# Nanobody variants against a DUF6471 domain-containing protein

Target, a DUF6471 domain-containing protein from Betaproteobacteria: MNRSPSKSVLLPQSYEAWELTAKELIETEMMRRNIRYKELSRMLEKVGIEESPGQINRKVNRKRFSAAFLLACLVAMGAKTISLE

Starting nanobody, numbered sequentially along the chain: EVQLVESGGGVVQPGRSLRLSCAASGFTVSRALMHWVRQAPGKGLEWIGNIIQSGITNYNPSLKSLVTISRDDSTNTLYLQMNSLRAEDTAIYYCARLYDSDEVDLDADGIQAYWGKGTLVTVSS

Here is the predicted structure of the unmutated complex.
Amino acid sequence: MNRSPSKSVLLPQSYEAWELTAKELIETEMMRRNIRYKELSRMLEKVGIEESPGQINRKVNRKRFSAAFLLACLVAMGAKTISLE
Amino acid sequence: EVQLVESGGGVVQPGRSLRLSCAASGFTVSRALMHWVRQAPGKGLEWIGNIIQSGITNYNPSLKSLVTISRDDSTNTLYLQMNSLRAEDTAIYYCARLYDSDEVDLDADGIQAYWGKGTLVTVSS
Repeated sequence: MNRSPSKSVLLPQSYEAWELTAKELIETEMMRRNIRYKELSRMLEKVGIEESPGQINRKVNRKRFSAAFLLACLVAMGAKTISLE
Repeated sequence: EVQLVESGGGVVQPGRSLRLSCAASGFTVSRALMHWVRQAPGKGLEWIGNIIQSGITNYNPSLKSLVTISRDDSTNTLYLQMNSLRAEDTAIYYCARLYDSDEVDLDADGIQAYWGKGTLVTVSS
């Protein structure tokens, strides 16, 4: 008797999948707080990062941004924790 | 072609539960960041939550205790379970996959996504 596997949680299995996960963290916080790239650009200035809305968009969608950029985005938007599970 | 079809809406009494479905074609839902949003009459879009590639879910804090997002990879379907429905939950409910890369208009104010047609939920006593 087999149970359906439809509810399993899978860890990313490639570097590209981990890059997508990093983008997902930024995009999720933006959606949760209704923050667009213009607003995020202004928020990043407050933590010492000068990035235009276009530069932020390209970095997020390229998925190869630095850990520092990721942390700055999340903190600038007011995230206090992140969930990896 | 990417398509999203929501279903499961209808008229329900306050306090009841309802499960909405979002059937996807043209892509694999487990490889995408999928969102649920809703729009109440005369209001803007409200983000309900999402499910990321790994299966982790994130919710609008105001709705977290009332909703659960899941997906069924074998049927390529996203679900929204809603409990303890109230009149304020009356809305058109949409599933969405946001555009990524060069399709995004940086000057637009709205959410830029592949959308379904939506499914209407009416909570009426």

All structures and binding effects described here are computed predictions, not measurements.

## Round 1: p.Ile111Tyr

With the starting nanobody as the template, p.Ile111Tyr in CDR3 is predicted to be neutral. Isoleucine rests against target Met31, and tyrosine does the same, although the binding pose shifts. The larger ring brings no evident advantage, so the template keeps Ile111.

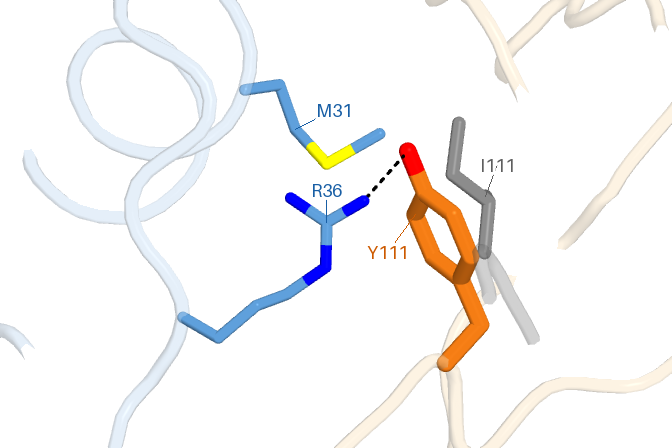
The p.Ile111Tyr site, with the old side chain in gray, the new one in orange, and target Met31 and Arg36 in blue. Here and below, any dashes link polar atoms that lie close in one sampled model; the text follows the consensus of the predictions, so the two can differ.

## Round 2: p.Asp109Glu

The CDR3 mutation p.Asp109Glu leaves predicted binding about the same. Aspartate only grazes target Arg36, while the longer glutamate forms a salt bridge with it. The cost of desolvating and ordering the charged side chains may cancel their attraction. Asp109 stays.

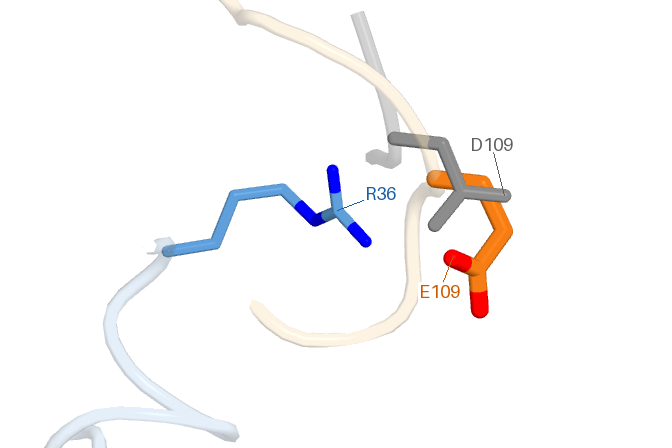
The p.Asp109Glu site beside target Arg36.

## Round 3: p.Ile52Leu

In CDR2, p.Ile52Leu is predicted to strengthen binding. Both isomers lie against Glu24 on a target helix, so the differences appear in their neighbors. Binder Gln53 gains packing and a side-chain hydrogen bond with Glu24, while binder Ser54 loses its backbone hydrogen bond to target Leu10.

Moving the side-chain branch away from the backbone may let CDR2 settle more comfortably against the helix. Leu52 enters the template.

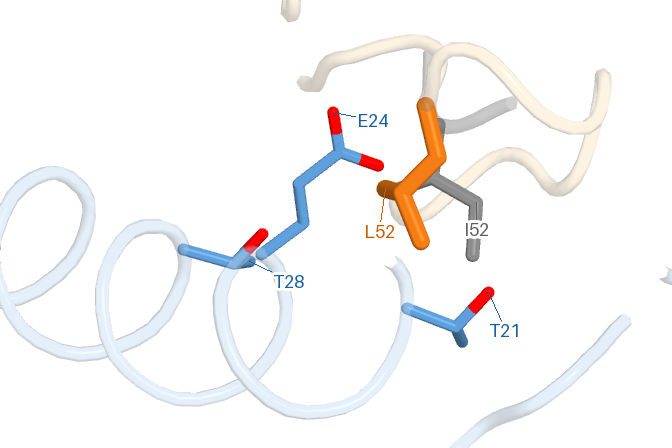
The p.Ile52Leu site with target Thr21, Glu24 and Thr28.

## Round 4: p.Asp109Gly

Removing a CDR3 side chain with p.Asp109Gly is predicted to be neutral. In this template, aspartate only brushes target Arg36 and Lys38, and glycine remains in marginal contact with Arg36. Since neither lengthening nor removing the side chain matters much, it probably contributes little. The template is unchanged.

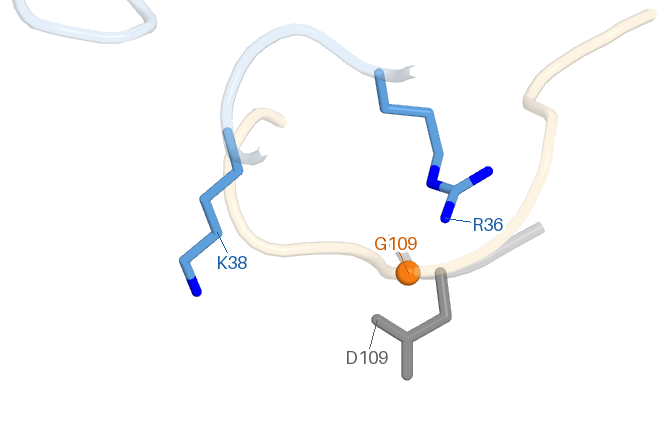
The p.Asp109Gly site near target Arg36 and Lys38.

## Round 5: p.Leu33Tyr

The CDR1 mutation p.Leu33Tyr is predicted to be strongly deleterious. Leucine sits against the helical target residues Glu24 and Glu27. The tyrosine variant cannot be placed reliably on the target, so its contacts are unknown. A rigid, hydroxyl-bearing ring may be too large for the space leucine fills, and the template keeps Leu33.

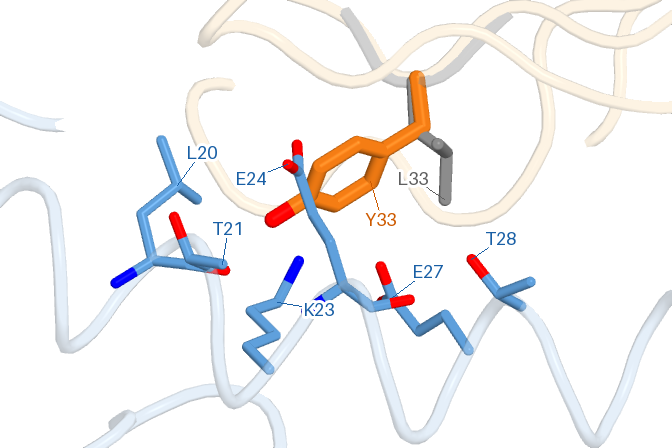
The p.Leu33Tyr variant laid onto the template's pose, with target residues including Glu24, Glu27 and Thr28.

## Round 6: p.Ser101Leu

By the score, p.Ser101Leu in CDR3 is inferior to the template. Serine contacts target Asn61 and makes a backbone hydrogen bond to target Asn57. Leucine touches both asparagines but loses that bond, and a new backbone pairing between binder Thr57 and target Glu85 does not make up the difference.

This polar patch seems to suit a small residue that lets the backbone approach. Ser101 is retained.

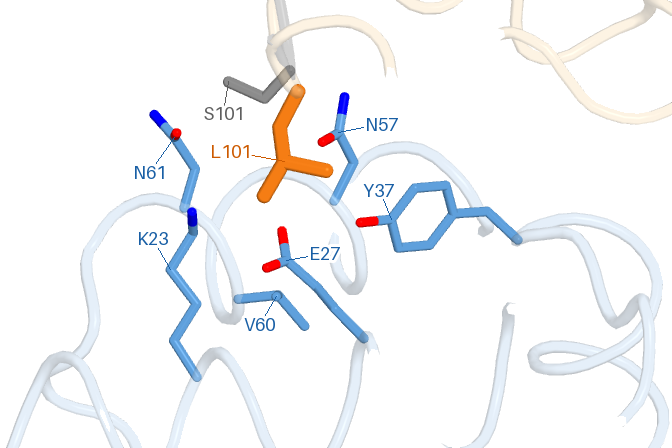
The p.Ser101Leu site with target residues including Tyr37, Asn57 and Asn61.

## Round 7: p.Ile111Leu

Predicted binding is essentially unchanged by p.Ile111Leu in CDR3. Isoleucine here contacts target Met31 and Asn34, whereas leucine keeps only Met31. Isoleucine, leucine and tyrosine all reach the methionine, which suggests that the exact shape of this contact is unimportant. Ile111 stays.

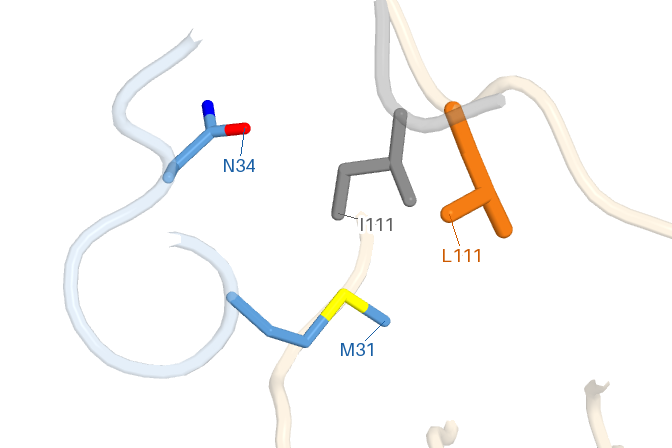
The p.Ile111Leu site with target Met31 and Asn34.

## Round 8: p.Gln53Arg

In CDR2, p.Gln53Arg is predicted to weaken binding. Glutamine lies against target Leu20 and Glu24, and hydrogen-bonds to Glu24 through both backbone and side chain. Arginine keeps the packing and backbone bond and forms a salt bridge with Glu24, but it also brings its positive charge close to target Lys23.

That repulsion may contribute to the loss, which occurs despite another new salt bridge between binder Asp107 and target Lys38. The template keeps Gln53.

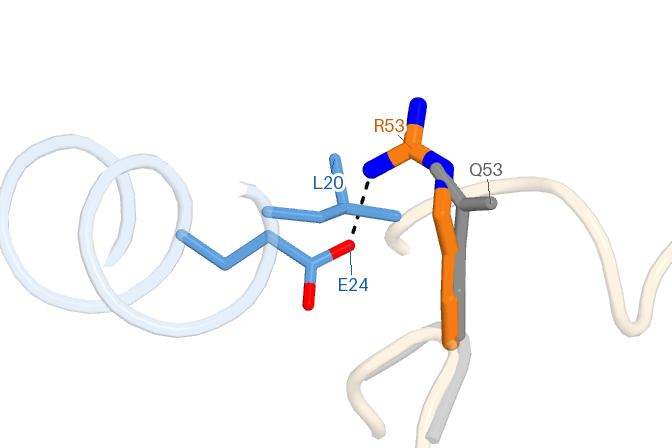
The p.Gln53Arg site with target Leu20 and Glu24.

## Round 9: p.Leu33Phe

The variant carrying p.Leu33Phe in CDR1 is inferior by the score. Phenylalanine preserves leucine's contacts with target Glu24 and Glu27 and also reaches Thr28. Elsewhere, however, binder Pro61 comes away from target Arg32, and binder Leu106 from target Pro53.

The ring may prop the surfaces apart, consistent with the larger penalty for tyrosine. Leu33 remains.

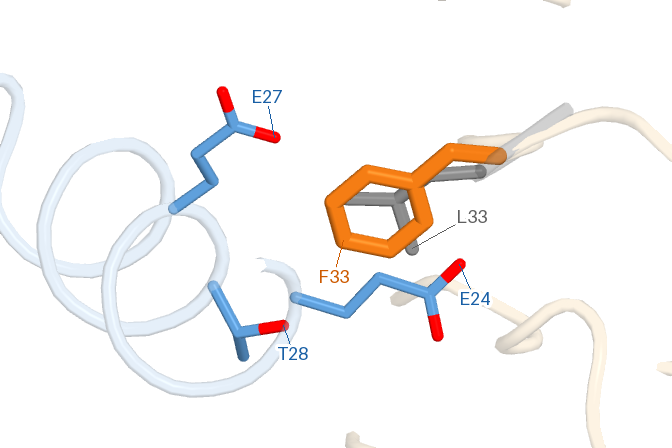
The p.Leu33Phe site with target Glu24, Glu27 and Thr28.

## Round 10: p.Thr57Glu

Adding a negative charge to CDR2 with p.Thr57Glu is predicted to be neutral. Threonine skims target Ser83 and Glu85, and glutamate makes only glancing contact with Glu85. The two acids presumably have room to avoid each other beside this target loop. The mutation is not carried forward.

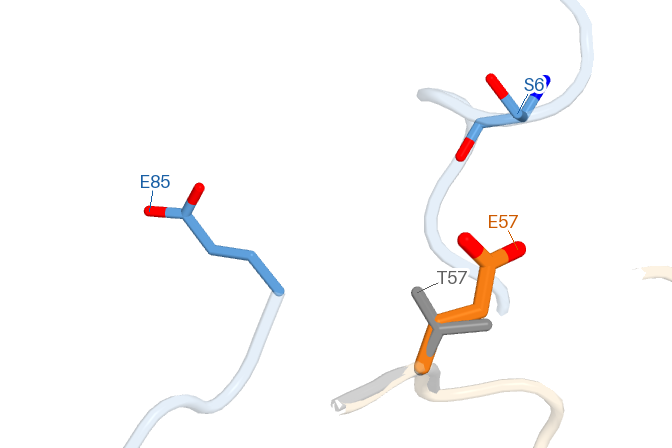
The p.Thr57Glu site with target Ser6 and Glu85.

## Round 11: p.Gln53Asn

Shortening a CDR2 amide with p.Gln53Asn is predicted to be deleterious. Like glutamine, asparagine contacts target Leu20 and Glu24 and hydrogen-bonds to Glu24. It also adds a hydrogen bond to target Thr21, so the local contacts do not explain the result.

Farther away, binder Asp107 gains a salt bridge to target Lys38, but binder Pro61 and Leu106 lose contact with target Arg32 and Pro53, respectively. Satisfying the shorter side chain may compromise the fit elsewhere. Gln53 stays.

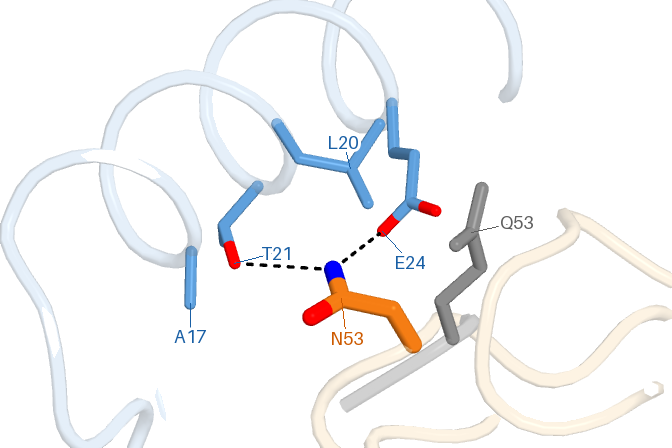
The p.Gln53Asn site with target Ala17, Leu20, Thr21 and Glu24.

## Round 12: p.Ala113Val

The CDR3 mutation p.Ala113Val is predicted to be beneficial. Alanine has no consistent contact with the target, whereas valine reaches target Met31. Binder Leu98 also gains packing against target Glu27.

The added methyl groups probably fill spare room around the hydrophobic methionine and may help support the rest of the loop. Val113 joins Leu52 in the template.

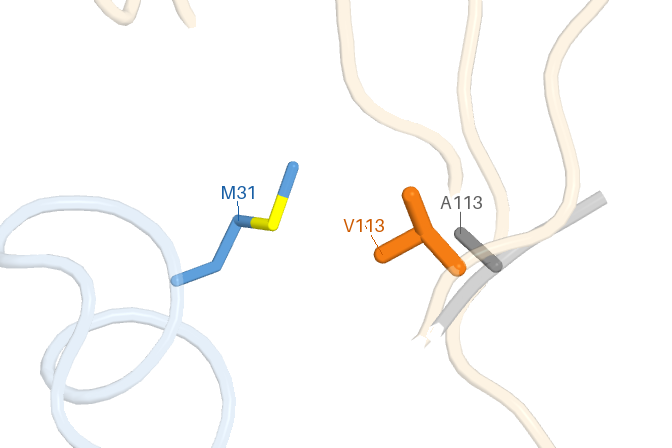
The p.Ala113Val site beside target Met31.

## Round 13: p.Gly55Tyr

In CDR2, p.Gly55Tyr is predicted to weaken binding greatly. Glycine scarcely meets target Val9. Tyrosine settles against target Leu10, but binder Gln53 loses both its packing and its backbone hydrogen bond with target Glu24.

Glycine permits backbone angles and close approaches that are difficult for other residues, so tyrosine may distort the loop or push it off the helix. The template keeps Gly55.

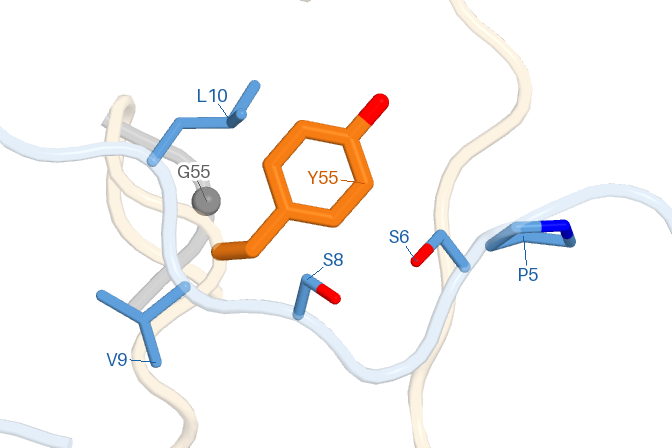
The p.Gly55Tyr site with target residues including Ser8, Val9 and Leu10.

## Round 14: p.Asn50Ser

By the score, p.Asn50Ser in CDR2 is superior to the template. Asparagine hydrogen-bonds to target Thr28, which serine hardly reaches. In exchange, binder framework residue Trp47 gains contact with target Met31, binder Leu52 reaches target Leu25, and binder Thr57 makes a backbone hydrogen bond to target Ser83.

The smaller residue seems to let the surrounding surfaces fit more closely, outweighing the lost bond. Ser50 is carried forward with Leu52 and Val113.

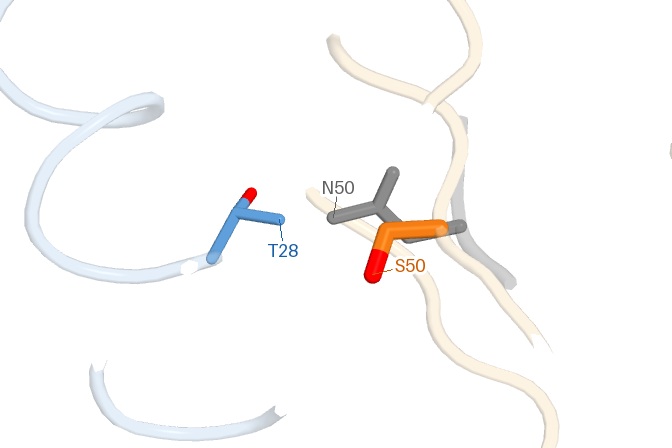
The p.Asn50Ser site beside target Thr28.

## Round 15: p.Gln53Lys

Placing lysine in CDR2 with p.Gln53Lys is predicted to weaken binding. Packing against target Leu20 and Glu24 survives, as does the backbone bond to Glu24, but the side-chain hydrogen bond disappears with no salt bridge to replace it.

Other contacts rearrange. Binder Ser101 and Val104 gain interactions with target Asn61, and binder His35 with target Thr28, while binder Leu33, Asn58 and Leu106 lose theirs with target Glu27, Ser83 and Tyr37, respectively. Taken with arginine and asparagine, this suggests that both glutamine's length and its neutral amide matter. Gln53 is retained.

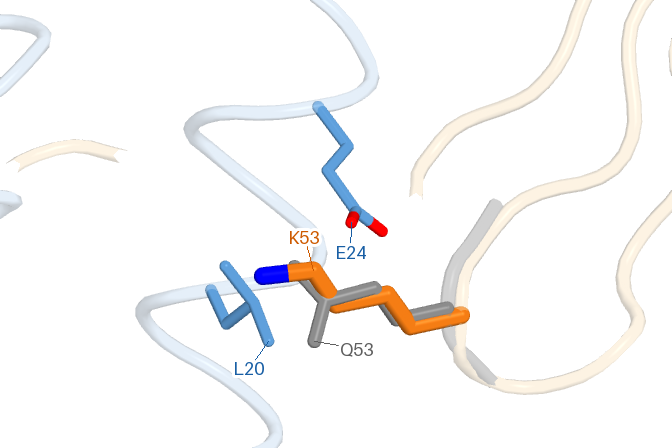
The p.Gln53Lys site with target Leu20 and Glu24.

## Round 16: p.Leu33His

With p.Leu33His in CDR1, the design is far inferior by the score. Histidine stays against target Glu24 but trades leucine's Glu27 contact for a hydrogen bond to target Thr28. Binder Leu52 loses target Leu25, and binder Gln53 loses its hydrogen bonds to Glu24. New CDR3 contacts with target Asn57 and Asn61 do not compensate.

Tyrosine, phenylalanine and histidine all fall short of leucine, suggesting that a flat ring fits poorly here whatever its polarity. Leu33 stays.

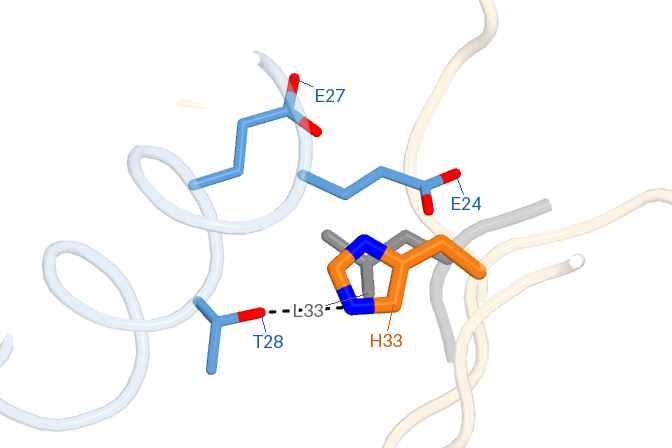
The p.Leu33His site with target Glu24, Glu27 and Thr28.

## Round 17: p.Leu52Ile

Restoring the starting CDR2 residue with p.Leu52Ile is predicted to be strongly deleterious. Leucine contacts target Glu24 and Leu25, while isoleucine keeps only Glu24. The pose shifts, and binder Gln53 loses its packing and hydrogen bonds with Glu24. Binder Asp109 gains contacts with target Arg36, Tyr37 and Lys38, without offsetting the loss.

As in round 3, branching next to the backbone at position 52 appears to hinder the neighboring glutamine. The template keeps Leu52.

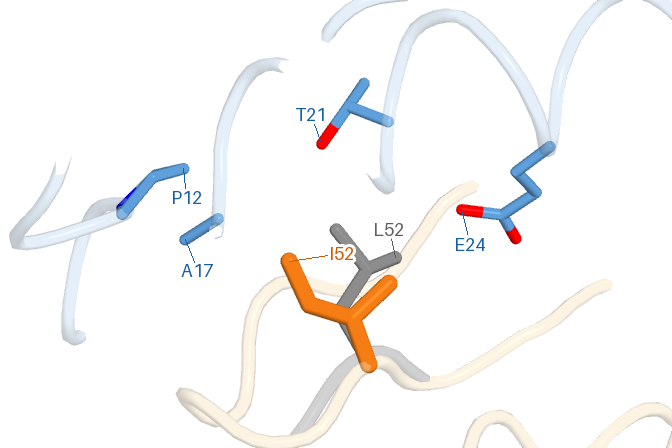
The p.Leu52Ile site, with the template laid onto the new pose beside target Pro12, Ala17, Thr21 and Glu24.

## What the predictions favor

The best design combines p.Asn50Ser, p.Ile52Leu and p.Ala113Val, and is far superior to the starting nanobody by the score. Its interface is predicted with confidence.

Final sequence: EVQLVESGGGVVQPGRSLRLSCAASGFTVSRALMHWVRQAPGKGLEWIGSILQSGITNYNPSLKSLVTISRDDSTNTLYLQMNSLRAEDTAIYYCARLYDSDEVDLDADGIQVYWGKGTLVTVSS

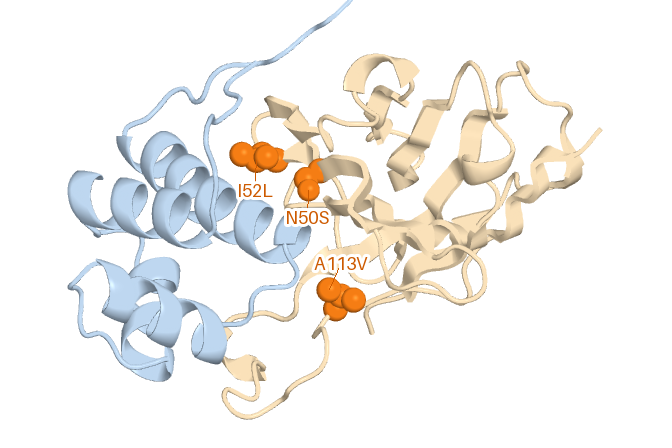
The final complex, with the target in pale blue, the binder in pale orange, and side chains that differ from the start as orange spheres.

The modelled interface centers on the target's helical surface from Leu20 to Arg32. Around target Glu24, the predictions favor leucine at binder positions 33 and 52 and glutamine at 53. Around target Met31, they favor a largely hydrophobic cluster of binder His35, Trp47, Ile111 and Val113. Position 111 tolerates leucine or tyrosine, while 113 does better with valine than with alanine.

Other contacts flank this core. Binder Ile56, Thr57, Asn58 and Lys64 engage the target loop from Ser83 to Glu85, and binder Leu106 rests on target Tyr37, Pro53 and Asn57. Binder positions 57 and 109 hydrogen-bond through their backbones in the final model, and the side-chain changes tried there are predicted to be neutral.

Small residues are favored at binder Ser50, Gly55 and Ser101, probably because they allow a close fit. The predictions argue against aromatic rings at 33, isoleucine at 52, a positive charge or shorter amide at 53, and bulk at 55 or 101. Above all, they favor preserving the hold of binder Gln53 on target Glu24: every variant seen to lose that backbone hydrogen bond is predicted to bind far more weakly, whatever it gains elsewhere.